The target is an RloB family protein from Streptosporangiales.

Target sequence: MVPRRSSMRPSSLSSSKRVISSMPRGNRPLDRKSGKPKPPRKRLSIYCEGRVTEKIYFCGLRSTLRAANVDVRVVPTKGNSHSIVRYAINDTGLARRSDIDFQRGDQVWCVFDVEAPQCHPGIEEAEKLASKYGIKLAVSNPCFELWLLLHFQEQRAYLTTANACTKLAVHLPDYNKRISFDAFAELYSGGRSRAVDLGAKFGEAANLVERNPWSSVWVLVDHIKSFSNE

Starting nanobody, numbered sequentially along the chain: QVQLQESGGGLVQAGGSLRLSCAAAGRTHSIDAMGWFRQAPGKEREFVGTMILDIGITYYADSVKGRFIISRDNAKNTVYLQMNSLKPEDTAVYYCAAAGILNLFGERYSYWGQGTQVTVSS

In silico complex, binder last:
């Protein structure tokens, strides 16, 4: 039996780690009490498609973080699946291994859709590349709009990308360009519970394409929210 | 790859406690969660609980919630299952498993231990 309605509590939070910028400057470490520097904040980078809905969601989530011991970076890209993962690898320098790459506090996430009825090519390649480089994936099937829809309602039956967008539009009025993250933040607990239930439903599915509807975006959001409590 | 080794199983009276351990070795940067499953004789293997290692968030099956606690030791890549208030229904082979971020539930975990027997006598 897999869990359906989570009553789970975080047991601990990761400590911060220093991130080496892709364009480092000659900054000196800062000393705290005796002149020693504080550890740099942990960085969590999110590579996603440049669609308005994803930007609103992740930038909105970032703006709810206060005094967090984490630096959340949202990076829109033009690609999907494996091209987003490749972009993330190049942008973060993960293709070059060094002693710096062994600093384990930072996270790189890639967010992409499976799409339905015709899936994006390169889903399997994206999974392999992400695993190879320690990149975490947040995937929605058929699409990110399914994850947004779960904030408002149950969806257990198969649906296409077009179906997800149509169903979401019922909850978003004609002038939904002004939709703020506040609505999603208020509904998050319900949406998370529905996504967890779908995770349990598809626990035996062999690959991502078979998991429709499904989203793992809630795991990314939980990671981000966990750092706001440090 | 990743190797998982369970320990701590055994015989215990109802109402008692046991702590299981699972040590991970190998390419551990490729795992995002470590969890526990159990299989009673003649039944399907079932999810017990899991921990997302980076943030310590845990998820439990309803049947064990409040009685079982997952914890970790980052220095040793080790996850523990503290089982309290044990019942005869908890008798099973307990498996440690590890997964990537996309496979937190079900038996789609990528790496499995050999299992350790827990027997709860009435």
């Amino acid at each position: 039996m897999v869990p359906r309605r989570s009553s789970m509590r975080p047991s601990s939070l990761s400590s911060s780690k220093r991130v080496i910028s892709s364009m480092p400057r000659g900054n000196r470490p800062l000393d705290r009490k005796s002149g020693k520097p504080k550890p740099p904040r942990k960085r969590l980078s999110i590579y996603c498609e440049g669609r308005v809905t994803e930007k609103i969601y992740f930038c909105g989530l970032r703006s709810t973080l206060r005094a967090a011991n984490v630096d959340v970076r949202v990076v829109p890209t033009k690609g999907n699946s494996h091209s987003i993962v490749r972009y993330a690898i190049n942008d973060t320098g993960l293709a070059r291994r060094s002693d710096i790459d062994f600093q384990r506090g930072d996270q790189v996430w890639c967010v992409f859709d499976v799409e339905a009825p015709q899936c994006h090519p390169g889903i399997e390649e994206a999974e392999k590349l992400a695993s190879k480089y320690g990149i975490k994936l947040a995937v929605s099937n058929p699409c990110f709009e399914l994850w947004l829809l779960l904030h408002f309602q149950e969806q257990r039956a198969y649906l296409t990308t077009a179906n997800a967008c149509t169903k979401l539009a019922v909850h978003l009025p004609d002038y939904n360009k002004r939709i703020s993250f506040d609505a999603f933040a208020e509904l998050y607990s319900g949406g998370r519970s529905r996504a967890v239930d779908l995770g349990a439903k598809f626990g035996e599915a062999a690959n991502l394409v078979e998991r429709n509807p499904w989203s793992s975006v809630w795991v990314l959001v939980d990671h981000i929210k966990s750092f706001s409590n440090e | 790859q990743v190797q998982l080794q369970e320990s701590g199983g055994g015989l215990v009276q109802a109402g008692g406690s046991l702590r299981l351990s699972c040590a991970a070795a190998g390419r551990t940067h490729s795992i995002d969660a470590m969890g526990w499953f159990r299989q009673a004789p003649g039944k399907e293997r079932e999810f017990v609980g899991t921990m997302i290692l980076d943030i310590g968030i845990t998820y439990y099956a309803d049947s064990v919630k409040g009685r079982f606690i997952i914890s970790r030791d980052n220095a040793k890549n080790t996850v523990y299952l503290q089982m309290n208030s044990l019942k005869p229904e908890d008798t099973a082979v307990y498996y440690c498993a590890a997964a990537g971020i996309l496979n937190l539930f079900g038996e789609r975990y990528s790496y499995w231990g050999q299992g350790t027997q827990v027997t709860v006598s009435s």

Every structure and every effect on binding described here came from a computational prediction, and none was measured.

The first mutant combined Y59N in CDR2 with I101E in CDR3. The nanobody's Tyr59 had rested against target Trp218, while Ile101 had sat among target Trp109, Leu137 and Val219. Predicted binding was much weaker, so the starting design remained the current lead. The mutant could not be placed reliably on the target, leaving no new contacts to read. Putting a carboxylate among nonpolar side chains was probably costly, but losing the tyrosine ring may have mattered too.

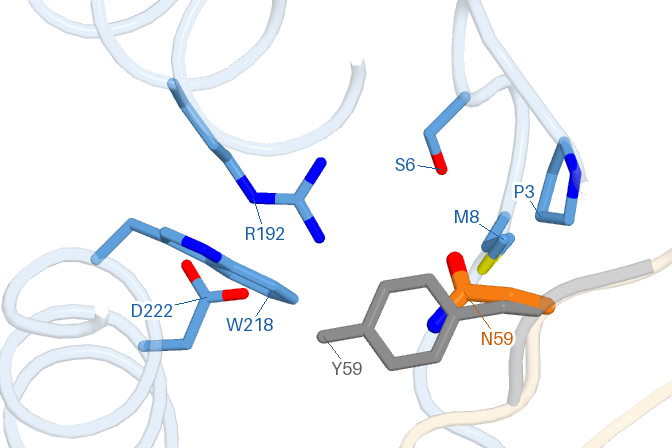
Y59N overlaid on the earlier pose near target Arg192, Trp218 and Asp222, with the old side chain in gray, the new one in orange and target residues in blue. In every panel, a dashed line is a polar contact in that particular model; a bond that most other predictions lack is treated as absent in the text.

Next came I52G, at a CDR2 isoleucine that only grazed target Val219 and His223. This single replacement was computed to be highly unfavorable, and no dependable bound structure emerged. Such light contacts hardly explain so large a loss. Glycine frees the backbone and offers neighbors nothing to lean on, so Ile52 may have been holding the loop in shape.

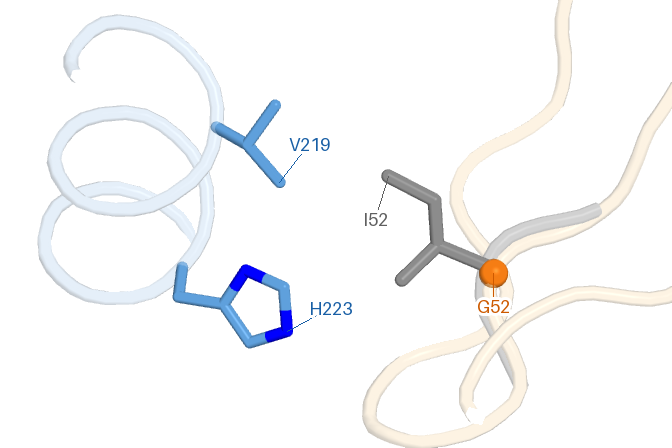
I52G superimposed on the earlier pose, beside target Val219 and His223.

The third mutant paired T58W in CDR2 with F105Y in CDR3. Thr58 had no consistent contact with the target, whereas Phe105 lay against target Gly199, Ala200 and Trp218. Predicted binding was far weaker than for the starting design, and the binding geometry was uncertain. Glycine and alanine leave a shallow spot on a helix where a ring can approach closely, and an added hydroxyl may have found neither room nor a partner there. The bulky new tryptophan could also have been responsible.

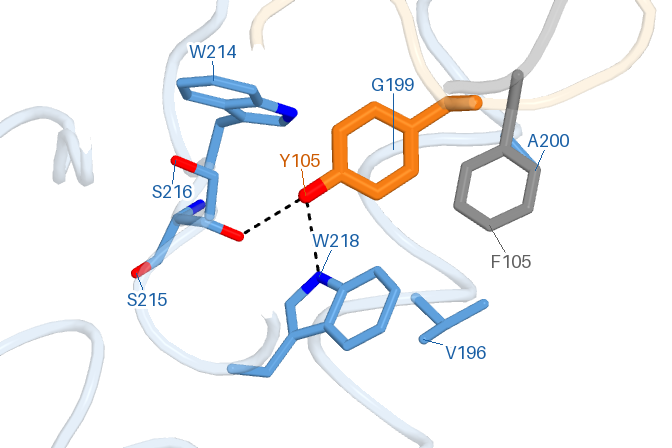
F105Y with target Gly199, Ala200 and Trp218 nearby.

The fourth mutant carried I57F in CDR2 and E107K in CDR3. Ile57 had touched target Asp222. Glu107 had made a backbone hydrogen bond to target Glu204, which also brought their negative charges close together. The pair was computed to be favorable, and this mutant became the current lead.

The nanobody shifted on the target, with Phe57 settling against target Arg192, Val196 and Trp218, and Lys107 just brushing Gly203 and Glu204. Binder Ile52 and Tyr59 gained contact with target Val219 and Ala200, respectively, and binder Gly106 formed a main-chain hydrogen bond with target Gly203. In exchange, binder Asp54 lost its salt bridge to target Lys136, Ile55 left target Ser226, and Leu104 left target Trp218. Broader aromatic packing and relief of charge repulsion were both plausible reasons for the gain.

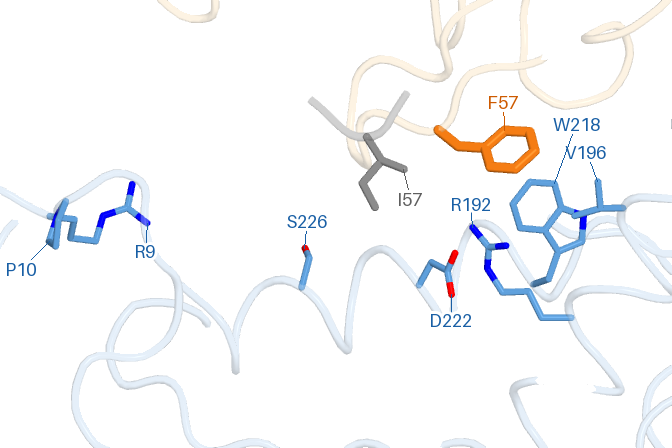
I57F among target Arg192, Val196, Trp218 and Asp222.

On that background, H29F changed a CDR1 histidine that touched target Phe102 and made a backbone hydrogen bond to target Lys136. Predicted binding was essentially unchanged, and the replacement was not kept. Phe29 lay against target Gly134 instead, while the hydrogen bonds from binder Arg27 to the backbone of target Lys132 and from binder Gly106 to target Gly203 disappeared. This suggested that those contacts were either modest or easily compensated.

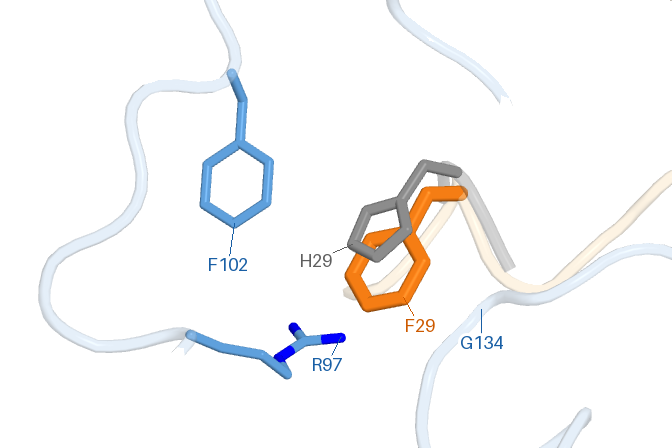
H29F shown with target Arg97, Phe102 and Gly134.

The sixth mutant made two CDR3 replacements, I101R and G106T. In the current lead, Ile101 contacted target Leu137 and Val219, and Gly106 had its main-chain bond to target Gly203. The combination was computed to be strongly unfavorable. Arg101 ended up against target Lys136, positive charge beside positive charge, and Thr106 only skimmed target Phe202, Gly203, Ala206 and Arg211. Binder Asp54 regained its salt bridge, but that did not offset the damage. Charges of both signs at position 101 had now accompanied large losses, hinting at a need for a nonpolar residue, though neither was tested alone.

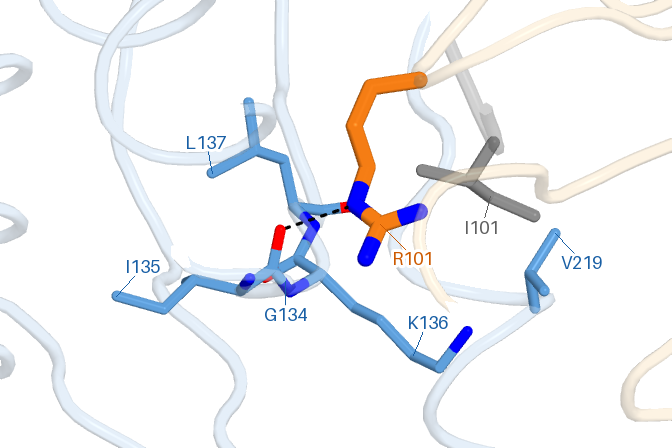
I101R next to target Lys136, Leu137 and Val219.

R108S shortened a CDR3 arginine that rested on target Ala206 and hydrogen bonded to its backbone, while also lying near the similarly charged target Arg211. The replacement was computed to be about neutral, so the current lead kept its arginine. Ser108 made no lasting contact with the target, and binder Lys107 now leaned on target Glu204. Losing useful contacts and removing a repulsion may have roughly canceled out.

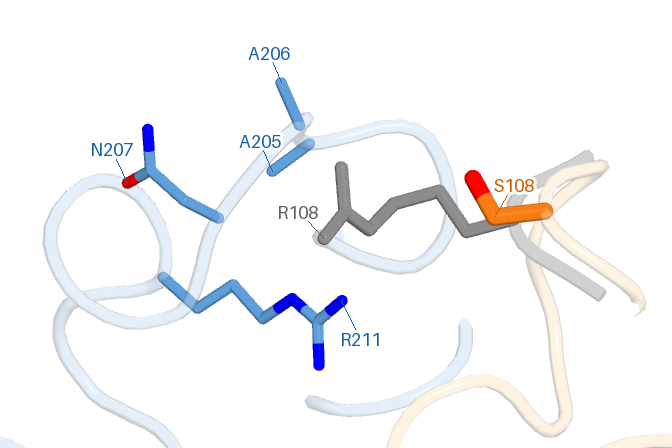
R108S by the target loop containing Ala205, Ala206, Asn207 and Arg211.

The eighth mutant altered CDR2 with I55V and F57S. Ile55 had contacted target Asp222 and His223, and Phe57 had covered target Arg192, Val196 and Trp218. Predicted binding came out much weaker. Val55 retained His223, but Ser57 scarcely reached target Arg192 and Asp222. Binder Tyr59 moved from target Ala200 to Trp218 and hydrogen bonded to Arg192. The likeliest problem was that a small polar serine could not cover the surface the phenyl ring had occupied.

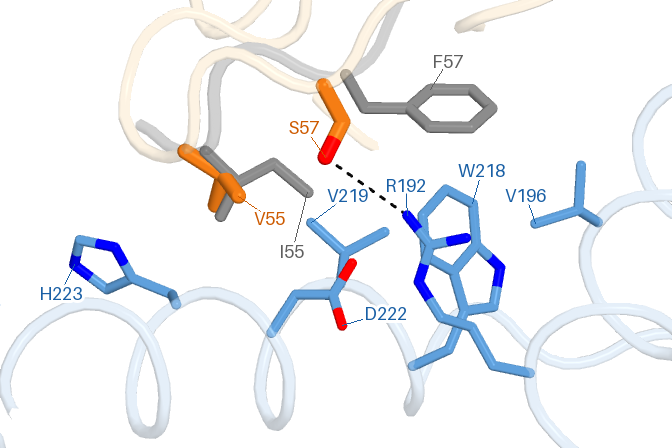
I55V and F57S facing target Arg192, Val196, Trp218, Asp222 and His223.

I55V was then made alone, trimming a carbon from the isoleucine beside target Asp222 and His223. Predicted binding was stronger, and Val55 joined Phe57 and Lys107 in the current lead. The valine kept the same partners, while binder Tyr59 reached target Val196 and binder Leu104 returned to target Trp218. Hydrogen bonds from binder Asp54, Gly106 and Arg108 to target Gln107, Gly203 and Ala206, respectively, were lost. The smaller side chain may have let nearby nonpolar residues seat better. Since this mutant differed from the previous one only at position 57, it also traced that earlier loss to F57S.

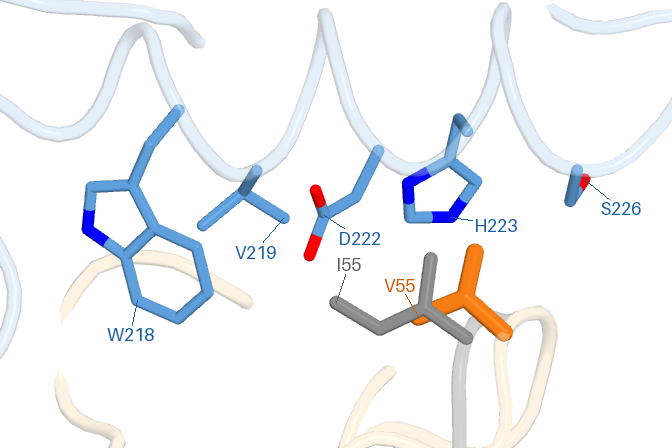
I55V alongside target Val219, Asp222, His223 and Ser226.

The tenth mutant combined L102V and F105I in CDR3. Leu102 had reached target Glu127, Leu137, Leu208 and Trp214, with a backbone hydrogen bond to Arg211. Phe105 still lay on target Gly199, Ala200 and Trp218. Together the replacements were computed to be very unfavorable. Val102 kept only Glu127 and Leu137, Ile105 kept only Trp218, and the packing just gained by binder Tyr59 and Leu104 vanished. Both new residues were hydrophobic, so the trouble probably lay in their shorter reach and beta-branched shape.

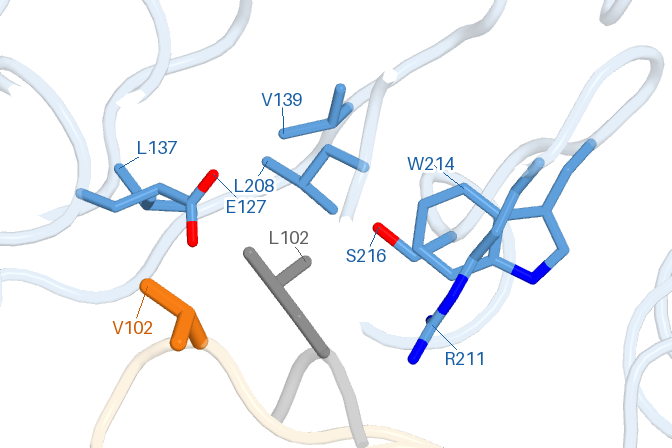
L102V surrounded by target Glu127, Leu137, Leu208, Arg211 and Trp214.

V55T and F105Y followed, each introducing a hydroxyl: one where Val55 met target Asp222 and His223, the other where Phe105 met target Gly199, Ala200 and Trp218. Relative to the current lead, predicted binding was far weaker. Thr55 preserved the valine's contacts, but Tyr105 lost Trp218. A second large loss involving F105Y cast suspicion on the tyrosine, although added polarity at position 55 could have contributed.

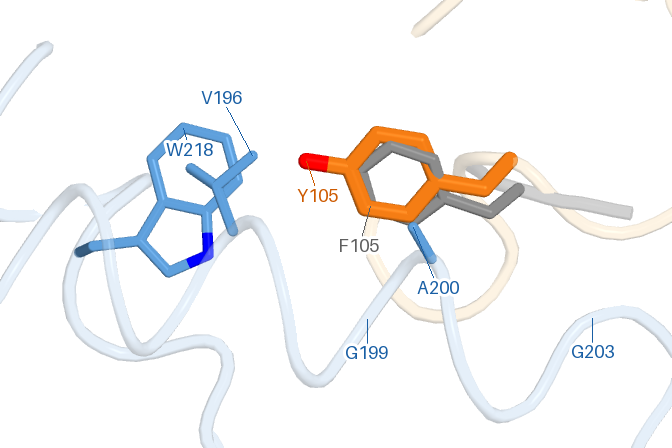
F105Y in the vicinity of target Val196, Gly199, Ala200, Gly203 and Trp218.

The twelfth mutant carried D54N and F105L. Asp54, in CDR2, touched target His223, and Phe105 occupied its usual site by target Gly199, Ala200 and Trp218. This pairing was computed to be markedly unfavorable and gave no trustworthy complex to inspect. Leucine may have been a poor substitute for a flat ring, but its effect could not be separated from that of removing the charge at position 54.

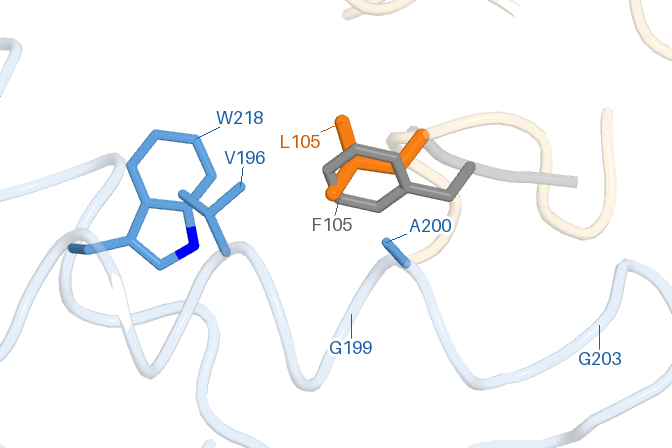
F105L drawn with target Gly199, Ala200, Gly203 and Trp218.

Next, D32F in CDR1 was paired with F57N. Asp32 had formed a salt bridge with target Lys136, and Phe57 had lain across target Arg192, Val196 and Trp218. Predicted binding was much weaker, with no convincing placement of the nanobody. Phenylalanine cannot pair with a lysine as a carboxylate does, and asparagine, like serine before it, offers little nonpolar surface at position 57. Either could have accounted for the loss.

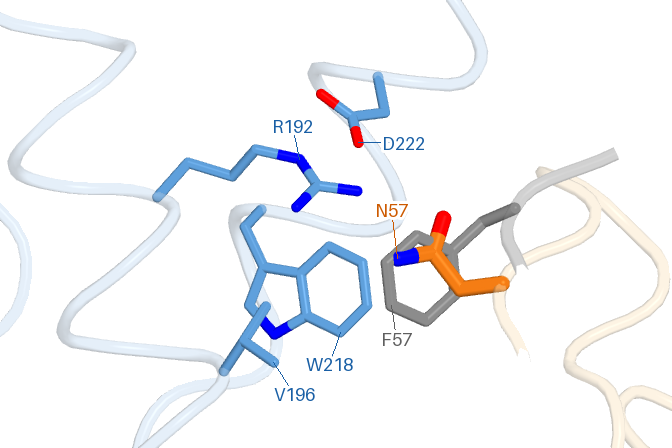
F57N near target Arg192, Val196, Trp218 and Asp222.

The fourteenth mutant combined F57V with R108N, replacing the ring on target Arg192, Val196 and Trp218 and the arginine on target Ala206. The result was computed to be unfavorable, and the current lead stood. Val57 touched only Trp218, while Asn108 hydrogen bonded to the backbone of Ala206. The nanobody moved, bringing its Phe47 and Thr50 onto target Phe202 but pulling its Ile101 off target Trp109 and Val219 and its Asp54 off target His223. Because serine had been tolerated at position 108, the undersized valine seemed the likelier cause.

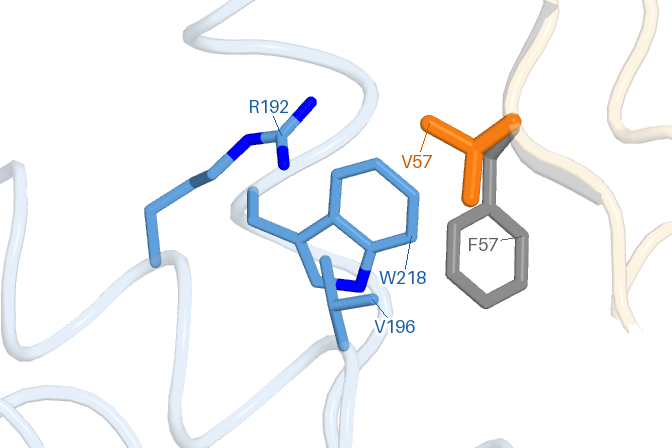
F57V with the old binder overlaid on the new pose, beside target Arg192, Val196 and Trp218.

D54N was then combined with L104Y in CDR3. Asp54 had contacted target His223, and Leu104 had contacted target Trp218. Predicted binding was far weaker. Yet Asn54 stayed on His223 and added a backbone hydrogen bond to it, while Tyr104 hydrogen bonded to Trp218 and pressed against both it and target Val219. Binder Tyr59 did lose target Val196, but on the whole the contacts did not explain the result.

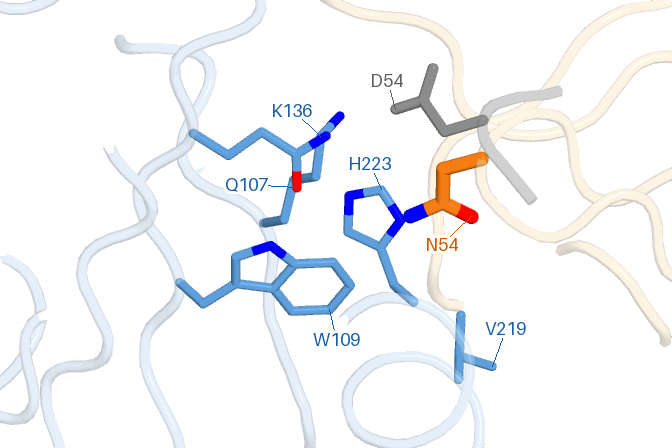
D54N with target Gln107, Trp109, Lys136 and His223.

The sixteenth mutant carried A99L and Y109N, at two CDR3 positions that had no persistent contact with the target. The pair was computed to be favorable, and both replacements were kept. Neither new side chain engaged the target, but the main-chain hydrogen bond between binder Gly106 and target Gly203 returned. One or both may have acted indirectly by adjusting the conformation of CDR3.

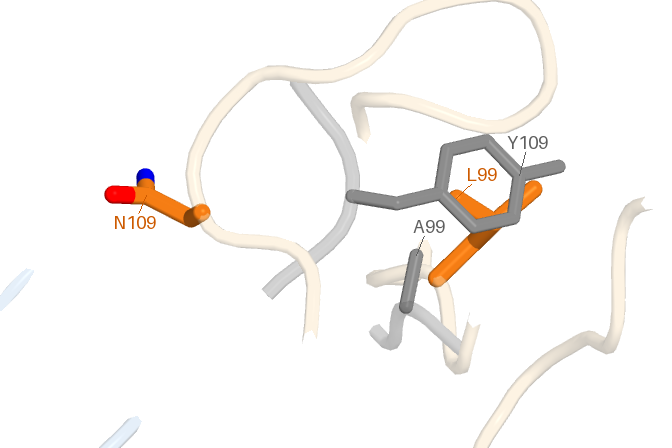
A99L and Y109N with the old binder overlaid on the new pose and no target residue close enough to draw.

That mutant was the best design overall. It carried I55V, I57F, A99L, E107K and Y109N, its interface was modelled with confidence, and its predicted binding was much stronger than that of the starting nanobody.

Final sequence: QVQLQESGGGLVQAGGSLRLSCAAAGRTHSIDAMGWFRQAPGKEREFVGTMILDVGFTYYADSVKGRFIISRDNAKNTVYLQMNSLKPEDTAVYYCAALGILNLFGKRNSYWGQGTQVTVSS

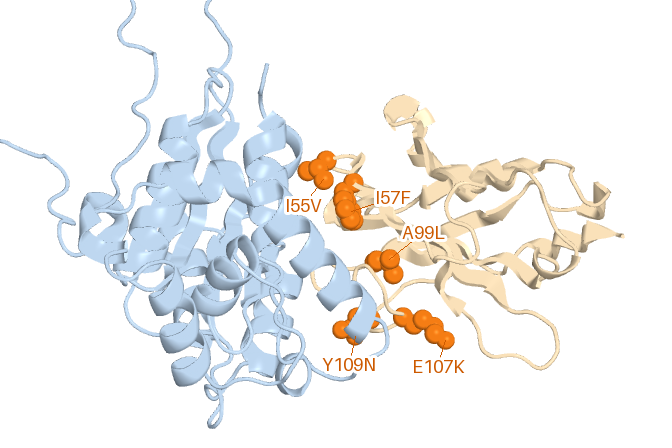
The whole final complex, with the target in pale blue, the nanobody in pale orange and the side chains that differ from the start as orange spheres.

For this target, the predictions favored a closely fitted nonpolar surface built from CDR2 and CDR3. The clearest evidence was in CDR2: phenylalanine at 57 over target Arg192, Val196 and Trp218, a compact valine at 55 beside target Asp222 and His223, and isoleucine rather than glycine at 52. In CDR3, where the evidence came from paired replacements, they favored keeping Ile101 on target Trp109 and Val219, Leu102 reaching target Leu208 and Trp214, Leu104 on target Trp218, and Phe105 over target Gly199 and Ala200.

Around that core, the best model had salt bridges from binder Arg27, Asp32 and Arg108 to target Asp99, Lys136 and Glu127, respectively, and hydrogen bonds from binder Asn103 to target Arg211 and binder Gly106 to target Gly203. It also retained Asp54 and no longer placed an acid beside target Glu204. Binder positions 29 and 108 each tolerated a replacement, and positions 99 and 109 together helped without steady contact. The predictions argued against a charge at 101, a small or polar residue at 57, a shorter side chain at 102, and tyrosine or an aliphatic residue at 105, and extra hydrogen bonds were no guarantee of stronger predicted binding.